A nanobody against a PepSY-like protein from Runella

The surface covered by the binder ran from a helical region of the target, through a loop, to the start of a strand. It offered aromatic and aliphatic side chains, exposed backbone, and charges of both signs. The target was a beta-lactamase-inhibitor-like PepSY-like domain-containing protein from Runella, and the binder was a 117-residue nanobody. All structures and outcomes here were computed, and no affinity was measured.

Target sequence: MKKHILIVALIALSFQSCKSEVSYDQLPQNVKKNFTANIPDAKDVKWEENADYYFAHFTENGEKGIALFYKADGNWVETEKALSLNDLTPLQKESLIKRGQIRQLKELKKNDSTDVIKVEVSK

Starting nanobody sequence: QVQLQESGGGLVQPGGSLRLSCAASGSIFSGNIVGWYRQAPGKQREPVAISFSPDETEYAEPVKGRFTISRDNAQNKVYLQMNSLKPEDTAVYYCWLFDASTQDSSWGQGTQVTVSS

Here is the predicted structure of the unmutated complex.
């Protein structure tokens, strides 16, 4: 099965959301299960919540990431993880460098299997 | 950080049994998640059995009814009883733990299981 990778240049929008810390023991069991299923290599995990989601902030292989889970059912929504240029194919790297000075490079994996590379550039 | 060490792997005939053991340097409490993963040559590492609590365990479909995970909290050990072994069970088996107190995952070094006549 071929993965379709979408490269999206982001305009930085500030979404103001109230997040509060939550301890691991306070998490619903289904969130714990889905976290384990999706990010078994995670280290230094810190949890937050808002009205709609639980957020797992984690480190994996020295790179920071965040995973989201619906509060309503605990199902996994998406994982966003920092990438380096060395994680890209040569063609992807060349395409992104032409767009400007790369400030951030992230991989977004969603529950529906669409992978997206998010790029923040400056001019 | 919890250190994990597997033992009990080896060569076994189809239909045979093995018991894997995992010794942990830290505590294995009911709040920690423990499990076994495996990786066959050329394949991605996959979950085999995950104990989310003493009463809540999930098994990969190919091993249901044949494998049983268990804990010994007093001795800080996790076991995998493997019965009715098949050649497709041949893999390196890894002990895995997520420590609820430190919020860190830990992996063992692996133990080889080979099922061959």
């Amino acid at each position: 099965m071929k993965k379709h990778i979408l490269i999206v240049a982001l305009i930085a929008l500030s979404f103001q959301s109230c997040k509060s810390e939550v301890s691991y023991d306070q998490l619903p069991q289904n969130v714990k299960k889905n976290f384990t299923a999706n990010i078994p290599d995670a280290k230094d995990v810190k949890w937050e919540e808002n009205a709609d989601y639980y957020f797992a902030h984690f480190t994996e292989n020295g790179e920071k990431g965040i995973a989201l889970f619906y509060k309503a059912d605990g199902n996994w929504v998406e994982t966003e993880k920092a990438l380096s240029l060395n994680d890209l194919t040569p063609l992807q790297k060349e395409s992104l460098i032409k767009r400007g000075q790369i400030r951030q490079l992230k991989e977004l994996k969603k529950n529906d299997s669409t992978d997206v590379i998010k790029v923040e550039v400056s001019k | 950080q919890v250190q994990l060490q597997e033992s009990g792997g080896g060569l076994v005939q189809p239909g045979g049994s093995l018991r894997l053991s995992c010794a942990a340097s830290g505590s294995i409490f009911s709040g920690n998640i423990v499990g076994w993963y495996r990786q066959a040559p050329g394949k991605q590492r996959e979950p085999v059995a995950i104990s989310f609590s003493p009463d809540e365990t999930e098994y990969a479909e190919p091993v249901k009814g044949r494998f049983t995970i268990s804990r010994d909290n007093a001795q800080n050990k996790v076991y995998l009883q493997m019965n009715s072994l098949k050649p497709e069970d041949t893999a390196v088996y890894y002990c895995w733990l997520f420590d609820a107190s430190t919020q860190d995952s830990s992996w063992g070094q692996g133990t080889q299981v080979t099922v061959s006549s």

Residues are numbered sequentially along each chain, not by an antibody convention. In the starting model, the binder's CDR2 faced the target's helical residues Gln29, Lys33 and Thr36. CDR3 covered the target's Tyr24, Phe35 and Val45 and hydrogen-bonded along the loop from Pro40 to Val45, while framework residues met Pro40 and Asp41. Each step applied one or more swaps to the binder and compared the result with the best design so far.

The first step, F52R in CDR2, made predicted affinity fall sharply. The binder's Phe52 had rested against the target's Lys33 and Thr36, and the arginine variant could not be placed reliably. Trading a flat, nonpolar ring for a positive charge beside a lysine probably cost packing and added repulsion.

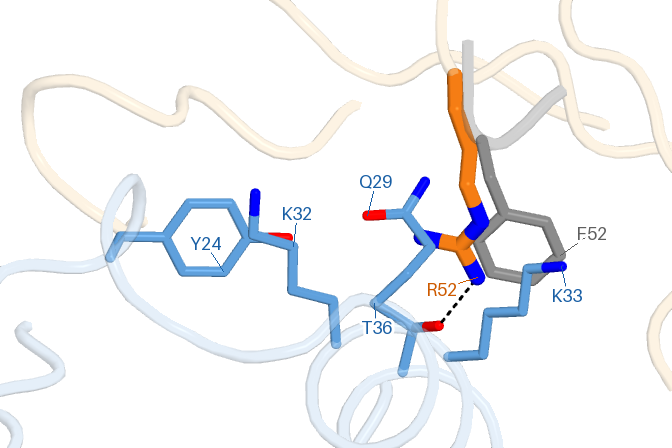
F52R near the target's Lys33 and Thr36, with the old side chain gray, the new one orange and target residues blue. In every panel, a dashed line is a polar contact in that particular model; the description keeps to bonds found in a majority of the models.

Q103W, in CDR3, ranked far lower. The binder's Gln103 had lain against the target's Tyr24 and Val45, paired its backbone with Asp44 and Val45, and hydrogen-bonded to Trp47. No dependable arrangement emerged with tryptophan, whose bulky ring may not have fitted a site suited to a slender amide.

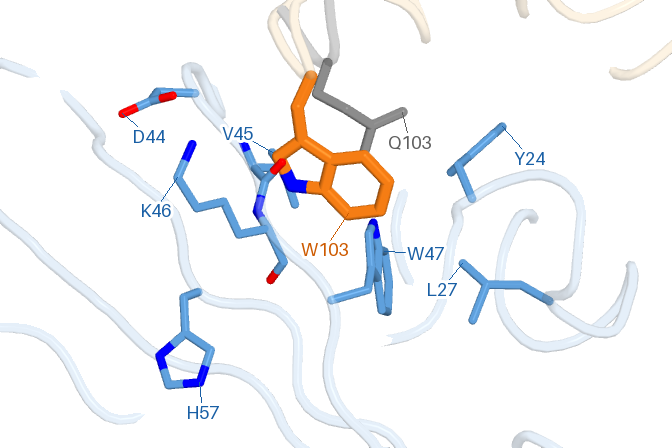
Q103W, overlaid on the earlier pose, with the target's Tyr24, Asp44, Val45 and Trp47.

The predicted effect of I33W with F98P was strongly negative. The binder's Ile33, in CDR1, had only grazed the target's Tyr24 and Thr36, whereas Phe98, in CDR3, had nestled against Tyr24, Phe35 and Val45. The variant's position on the target was uncertain. Proline removed an aromatic ring and restricted the backbone, and tryptophan added bulk, so either could have been responsible.

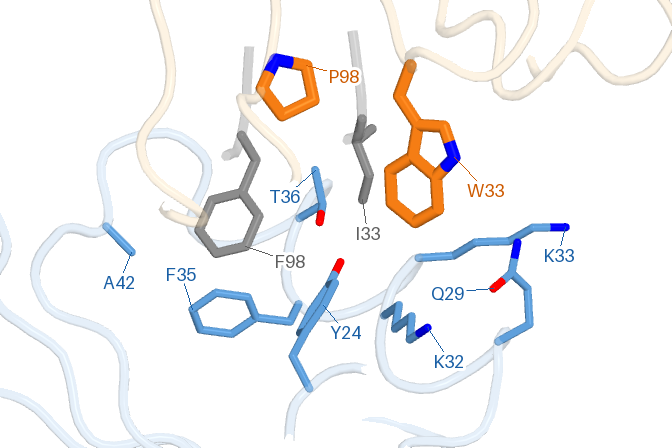
I33W and F98P with the target's Tyr24, Phe35 and Thr36.

I50E, in CDR2, was predicted to be harmful. Both isoleucine and glutamate made only slight contact with the target's Thr36, but the binder's nearby Phe52 lost its packing against that threonine. A carboxylate may have been poorly accommodated at the edge of this nonpolar contact.

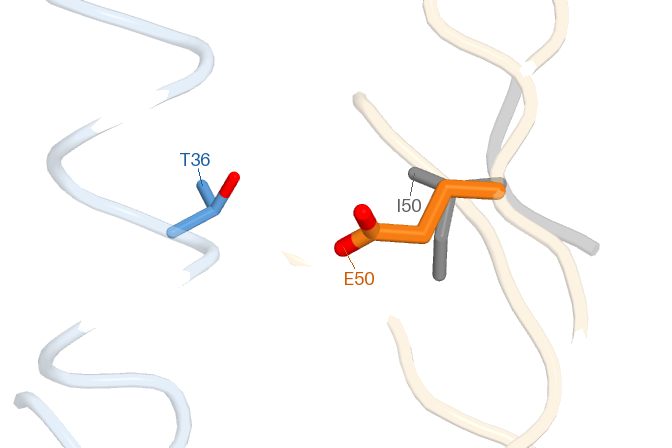
I50E beside the target's Thr36.

I33S left predicted affinity about unchanged. Unlike isoleucine, the serine sat against the target's Tyr24 and hydrogen-bonded to it. The binder's Tyr37 also gained a hydrogen bond to the target's Thr36 backbone, and Phe52 reached Gln29 and Lys32. However, the binder's Glu56 lost its hydrogen bond to Gln29 and its salt bridge and packing with Lys33. Gains and losses appeared to cancel, and the starting design was retained.

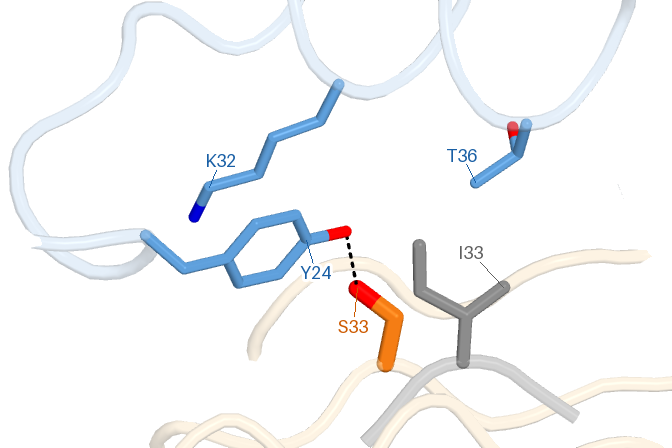
I33S with the target's Tyr24, Lys32 and Thr36.

With F52K, the design ranked much lower. The ring that had covered the target's Lys33 and Thr36 gave way to a flexible, positive side chain, and no convincing complex was modelled. The resemblance to F52R suggested that this site disfavored positive charge, needed the ring, or both.

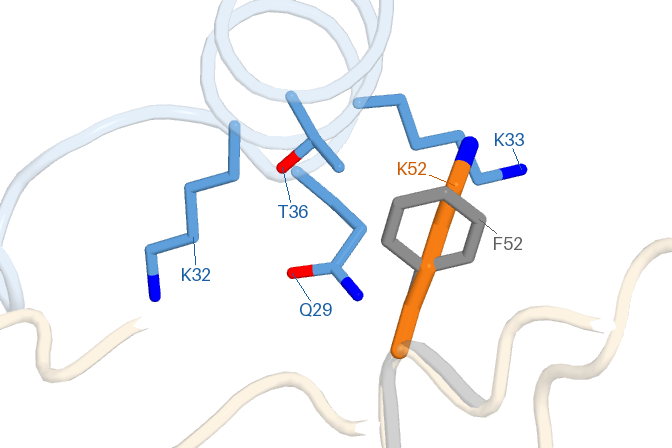
F52K, overlaid on the earlier pose, near the target's Lys33 and Thr36.

D104N, in CDR3, raised predicted affinity and became the best design so far. The binder's Asn104 lay against the target's Lys43 and hydrogen-bonded to the Asp44 backbone, just as the aspartate had. The contacts alone therefore did not explain the gain. Asparagine has nearly the same shape but no charge, so it plausibly relieved repulsion from Asp44.

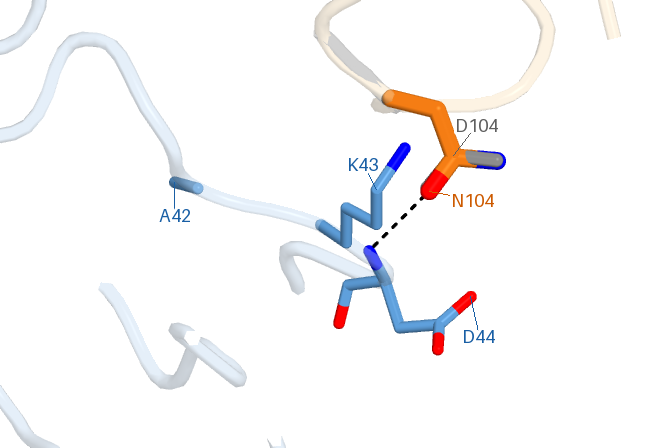
D104N with the target's Ala42, Lys43 and Asp44.

On this new background, F98I was predicted to be very harmful. The binder's Phe98 had bridged the target's Tyr24, Phe35 and Val45, and isoleucine yielded no trustworthy placement. Hydrophobicity alone seemed insufficient, perhaps because a shorter, branched side chain could not fill the space of a ring.

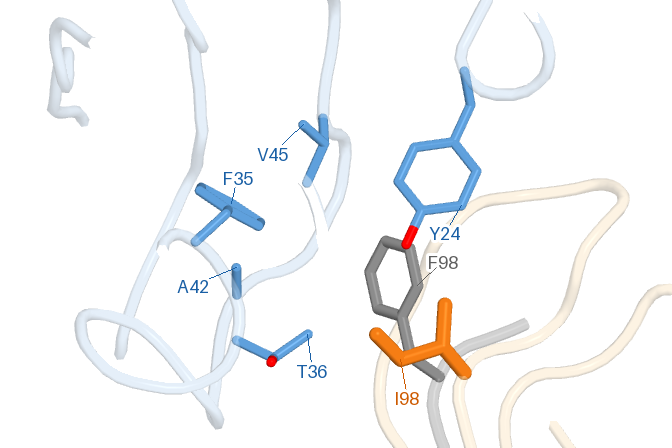
F98I with the target's Tyr24, Phe35 and Val45.

Predicted affinity also fell steeply for F98L with S105N, and the binding mode was left unresolved. Leucine removed the ring from the same hydrophobic patch. The binder's Ser105, in CDR3, had hydrogen-bonded to the target's backbone at Pro40, Asp41 and Ala42, while its own backbone bonded to Ala42 and Lys43. Asparagine may have been too large for that close fit, but the swaps were not tested separately.

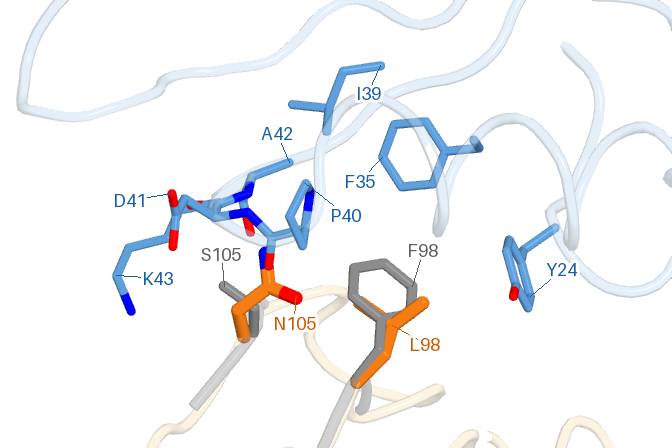
F98L and S105N, overlaid on the earlier pose, with the target's Tyr24, Phe35 and Pro40 to Lys43.

F98S combined with N104D ranked far lower. The binder's Ser98 made no lasting contact with the target, and the restored Asp104 kept its usual contacts but sat close to the like-charged Asp44. The binder's Ala100 also left the target's Tyr24, and Gln103 lost its backbone pairing with Asp44 and Val45. The returning charge probably contributed, while loss of the ring may have loosened the surrounding CDR3.

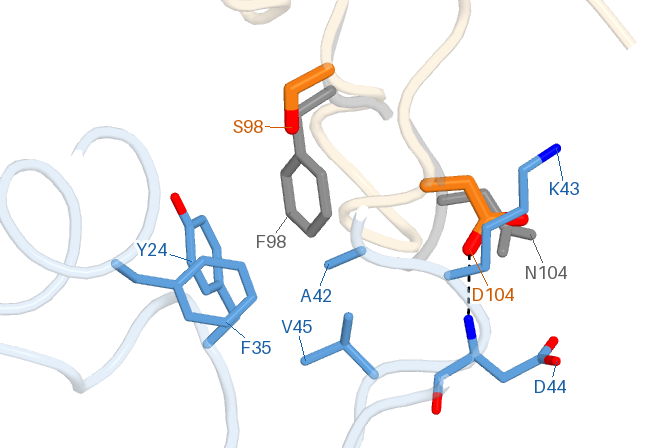
F98S and N104D with the target's Tyr24, Phe35, Lys43, Asp44 and Val45.

The predicted effect of F29S with E56D was positive, and both joined D104N in the best design so far. The binder's position 29, in CDR1, had no consistent target contact before or after. In CDR2, Asp56 kept the hydrogen bond to the target's Gln29 and the salt bridge with Lys33, without the glutamate's packing against them. A shorter acid might hold these bonds with less flexibility, but the contacts gave no clear explanation, and neither swap could be credited alone.

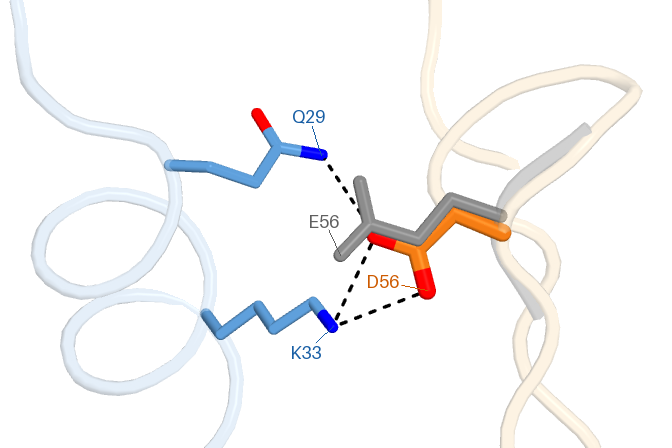
E56D with the target's Gln29 and Lys33.

I33S together with E58K lowered predicted affinity greatly. The binder's Glu58, in CDR2, had lain against the target's Lys33 and formed a salt bridge with it, whereas lysine only brushed it. The binder's Asp56 also lost its hydrogen bond to Gln29. Ser33 and Tyr37 again bonded to the target's Tyr24 and Thr36 backbone, respectively. Charge reversal was a plausible cause, although this step did not isolate it.

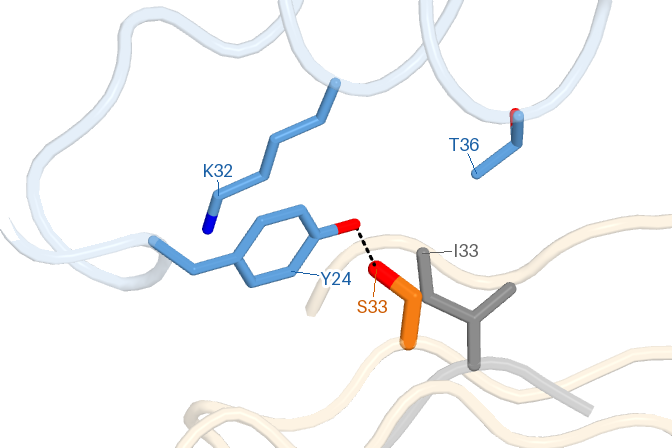
I33S near the target's Tyr24, Lys32 and Thr36.

Pairing I33S with D99S was predicted to be harmless but no improvement, and it was not kept. This time the binder's Ser33 merely skimmed the target's Tyr24, without a hydrogen bond. Position 99, in CDR3, made no persistent contact as either aspartate or serine, consistent with a small overall effect.

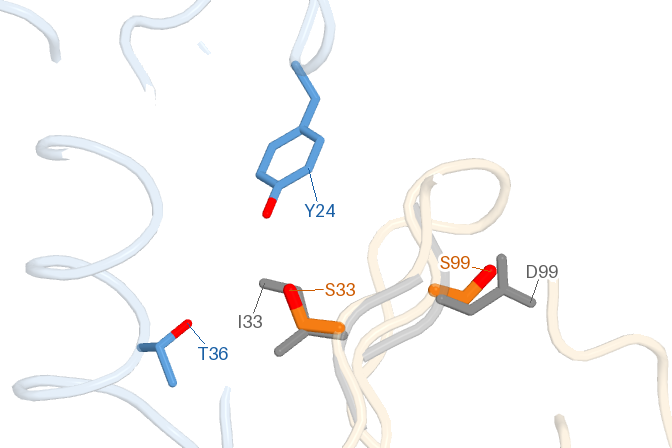
I33S and D99S with the target's Tyr24 and Thr36.

F52R with D56N ranked far lower. The swaps removed the binder's ring from the target's Lys33 and Thr36 and neutralized the acid that had paired with Lys33. No reliable complex was obtained. Since F52R alone had been similarly damaging in the starting design, little could be inferred about D56N.

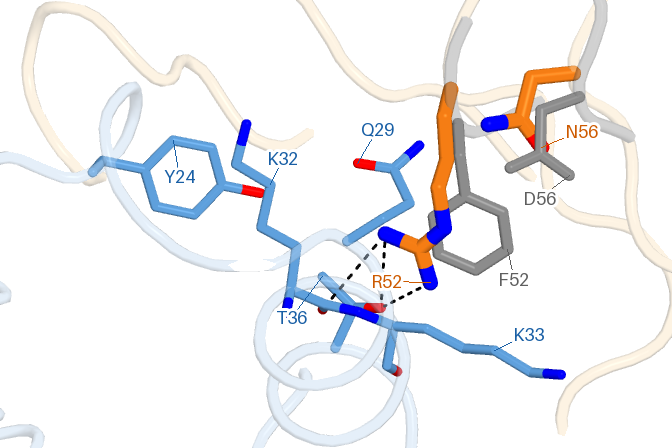
F52R and D56N near the target's Gln29, Lys33 and Thr36.

When I33S was applied alone to the best design so far, predicted affinity fell. Serine again lay against the target's Tyr24 and hydrogen-bonded to it, and the binder's Tyr37, Phe52 and Asp56 gained contacts with Thr36, Lys32 and Gln29, respectively. However, Asp56 lost its salt bridge with Lys33, and the binder's Gln103 lost its packing against Tyr24 and its bond to Trp47. These extra CDR3 losses might explain why a swap that was neutral in the starting design was unfavorable here.

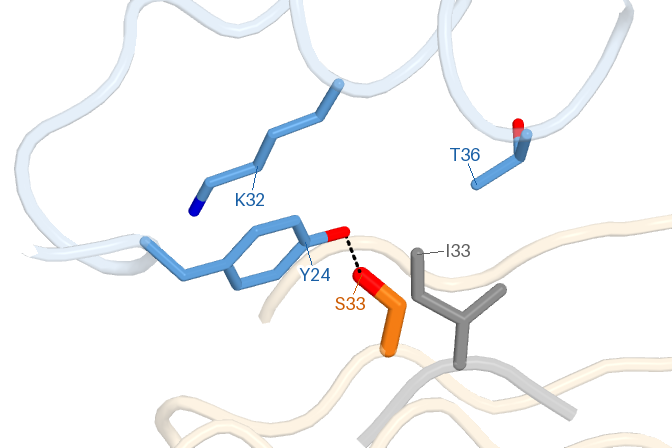
I33S with the target's Tyr24, Lys32 and Thr36.

E58K on its own was predicted to be harmful. The salt bridge with the target's Lys33 disappeared, and the new lysine found no stable partner. The binder's Asp56 also lost its hydrogen bond to Gln29, and Ser105 its packing against Asp41. This supported a preference for an acid opposite Lys33. The fall was smaller than with I33S included, suggesting that both swaps had contributed to that earlier loss.

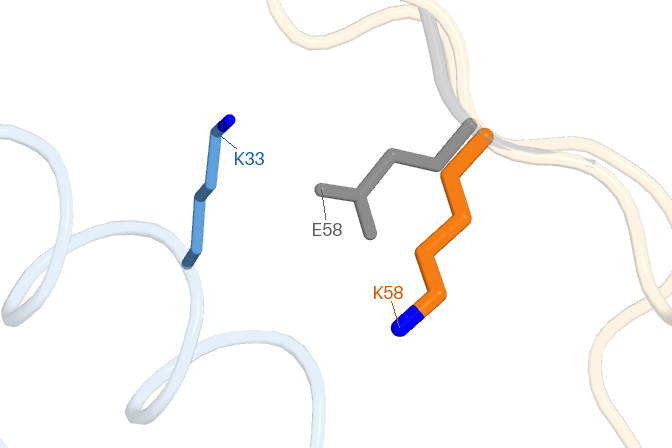
E58K beside the target's Lys33.

N32D, in CDR1, ranked about the same and was not adopted. Neither asparagine nor aspartate engaged the target consistently, so the added charge probably had little to attract or repel.

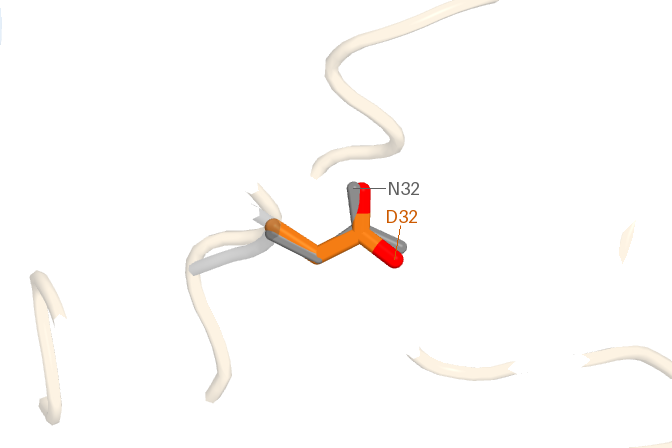
N32D, with no target residue close enough to be drawn.

The best design overall carried F29S, E56D and D104N. It ranked far higher than the starting nanobody, and its predicted interface was of moderate confidence.

Final nanobody sequence: QVQLQESGGGLVQPGGSLRLSCAASGSISSGNIVGWYRQAPGKQREPVAISFSPDDTEYAEPVKGRFTISRDNAQNKVYLQMNSLKPEDTAVYYCWLFDASTQNSSWGQGTQVTVSS

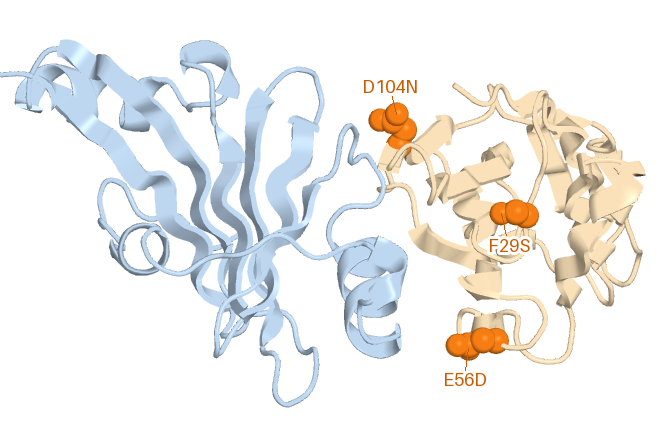
The final complex, with the target pale blue, the binder pale orange and side chains that differ from the start as orange spheres.

Against the target's Tyr24, Phe35 and Val45, the predictions favored phenylalanine at binder position 98; every variant lacking it ranked far lower. Along the neighboring loop, they favored the slender Gln103 over tryptophan and the neutral Asn104 over an acid near Asp44. The small Ser105 bonded closely to that loop's backbone, although its replacement was never tested alone. The binder's Tyr37, Trp96 and Trp107 supplied aromatic contacts around the target's Pro40 and were not varied.

On the helical side, the predictions favored the binder's Phe52 against the target's Lys33 and Thr36, with acids at positions 56 and 58 pairing with Lys33 and the nonpolar Ile50 alongside. They argued against positive charge at 52 or 58 and against glutamate at 50. Serine at binder position 33 offered no net benefit, even when it gained a hydrogen bond. Overall, the predictions favored keeping the aromatic packing and backbone pairing intact while matching the binder's charges to those nearby on the target.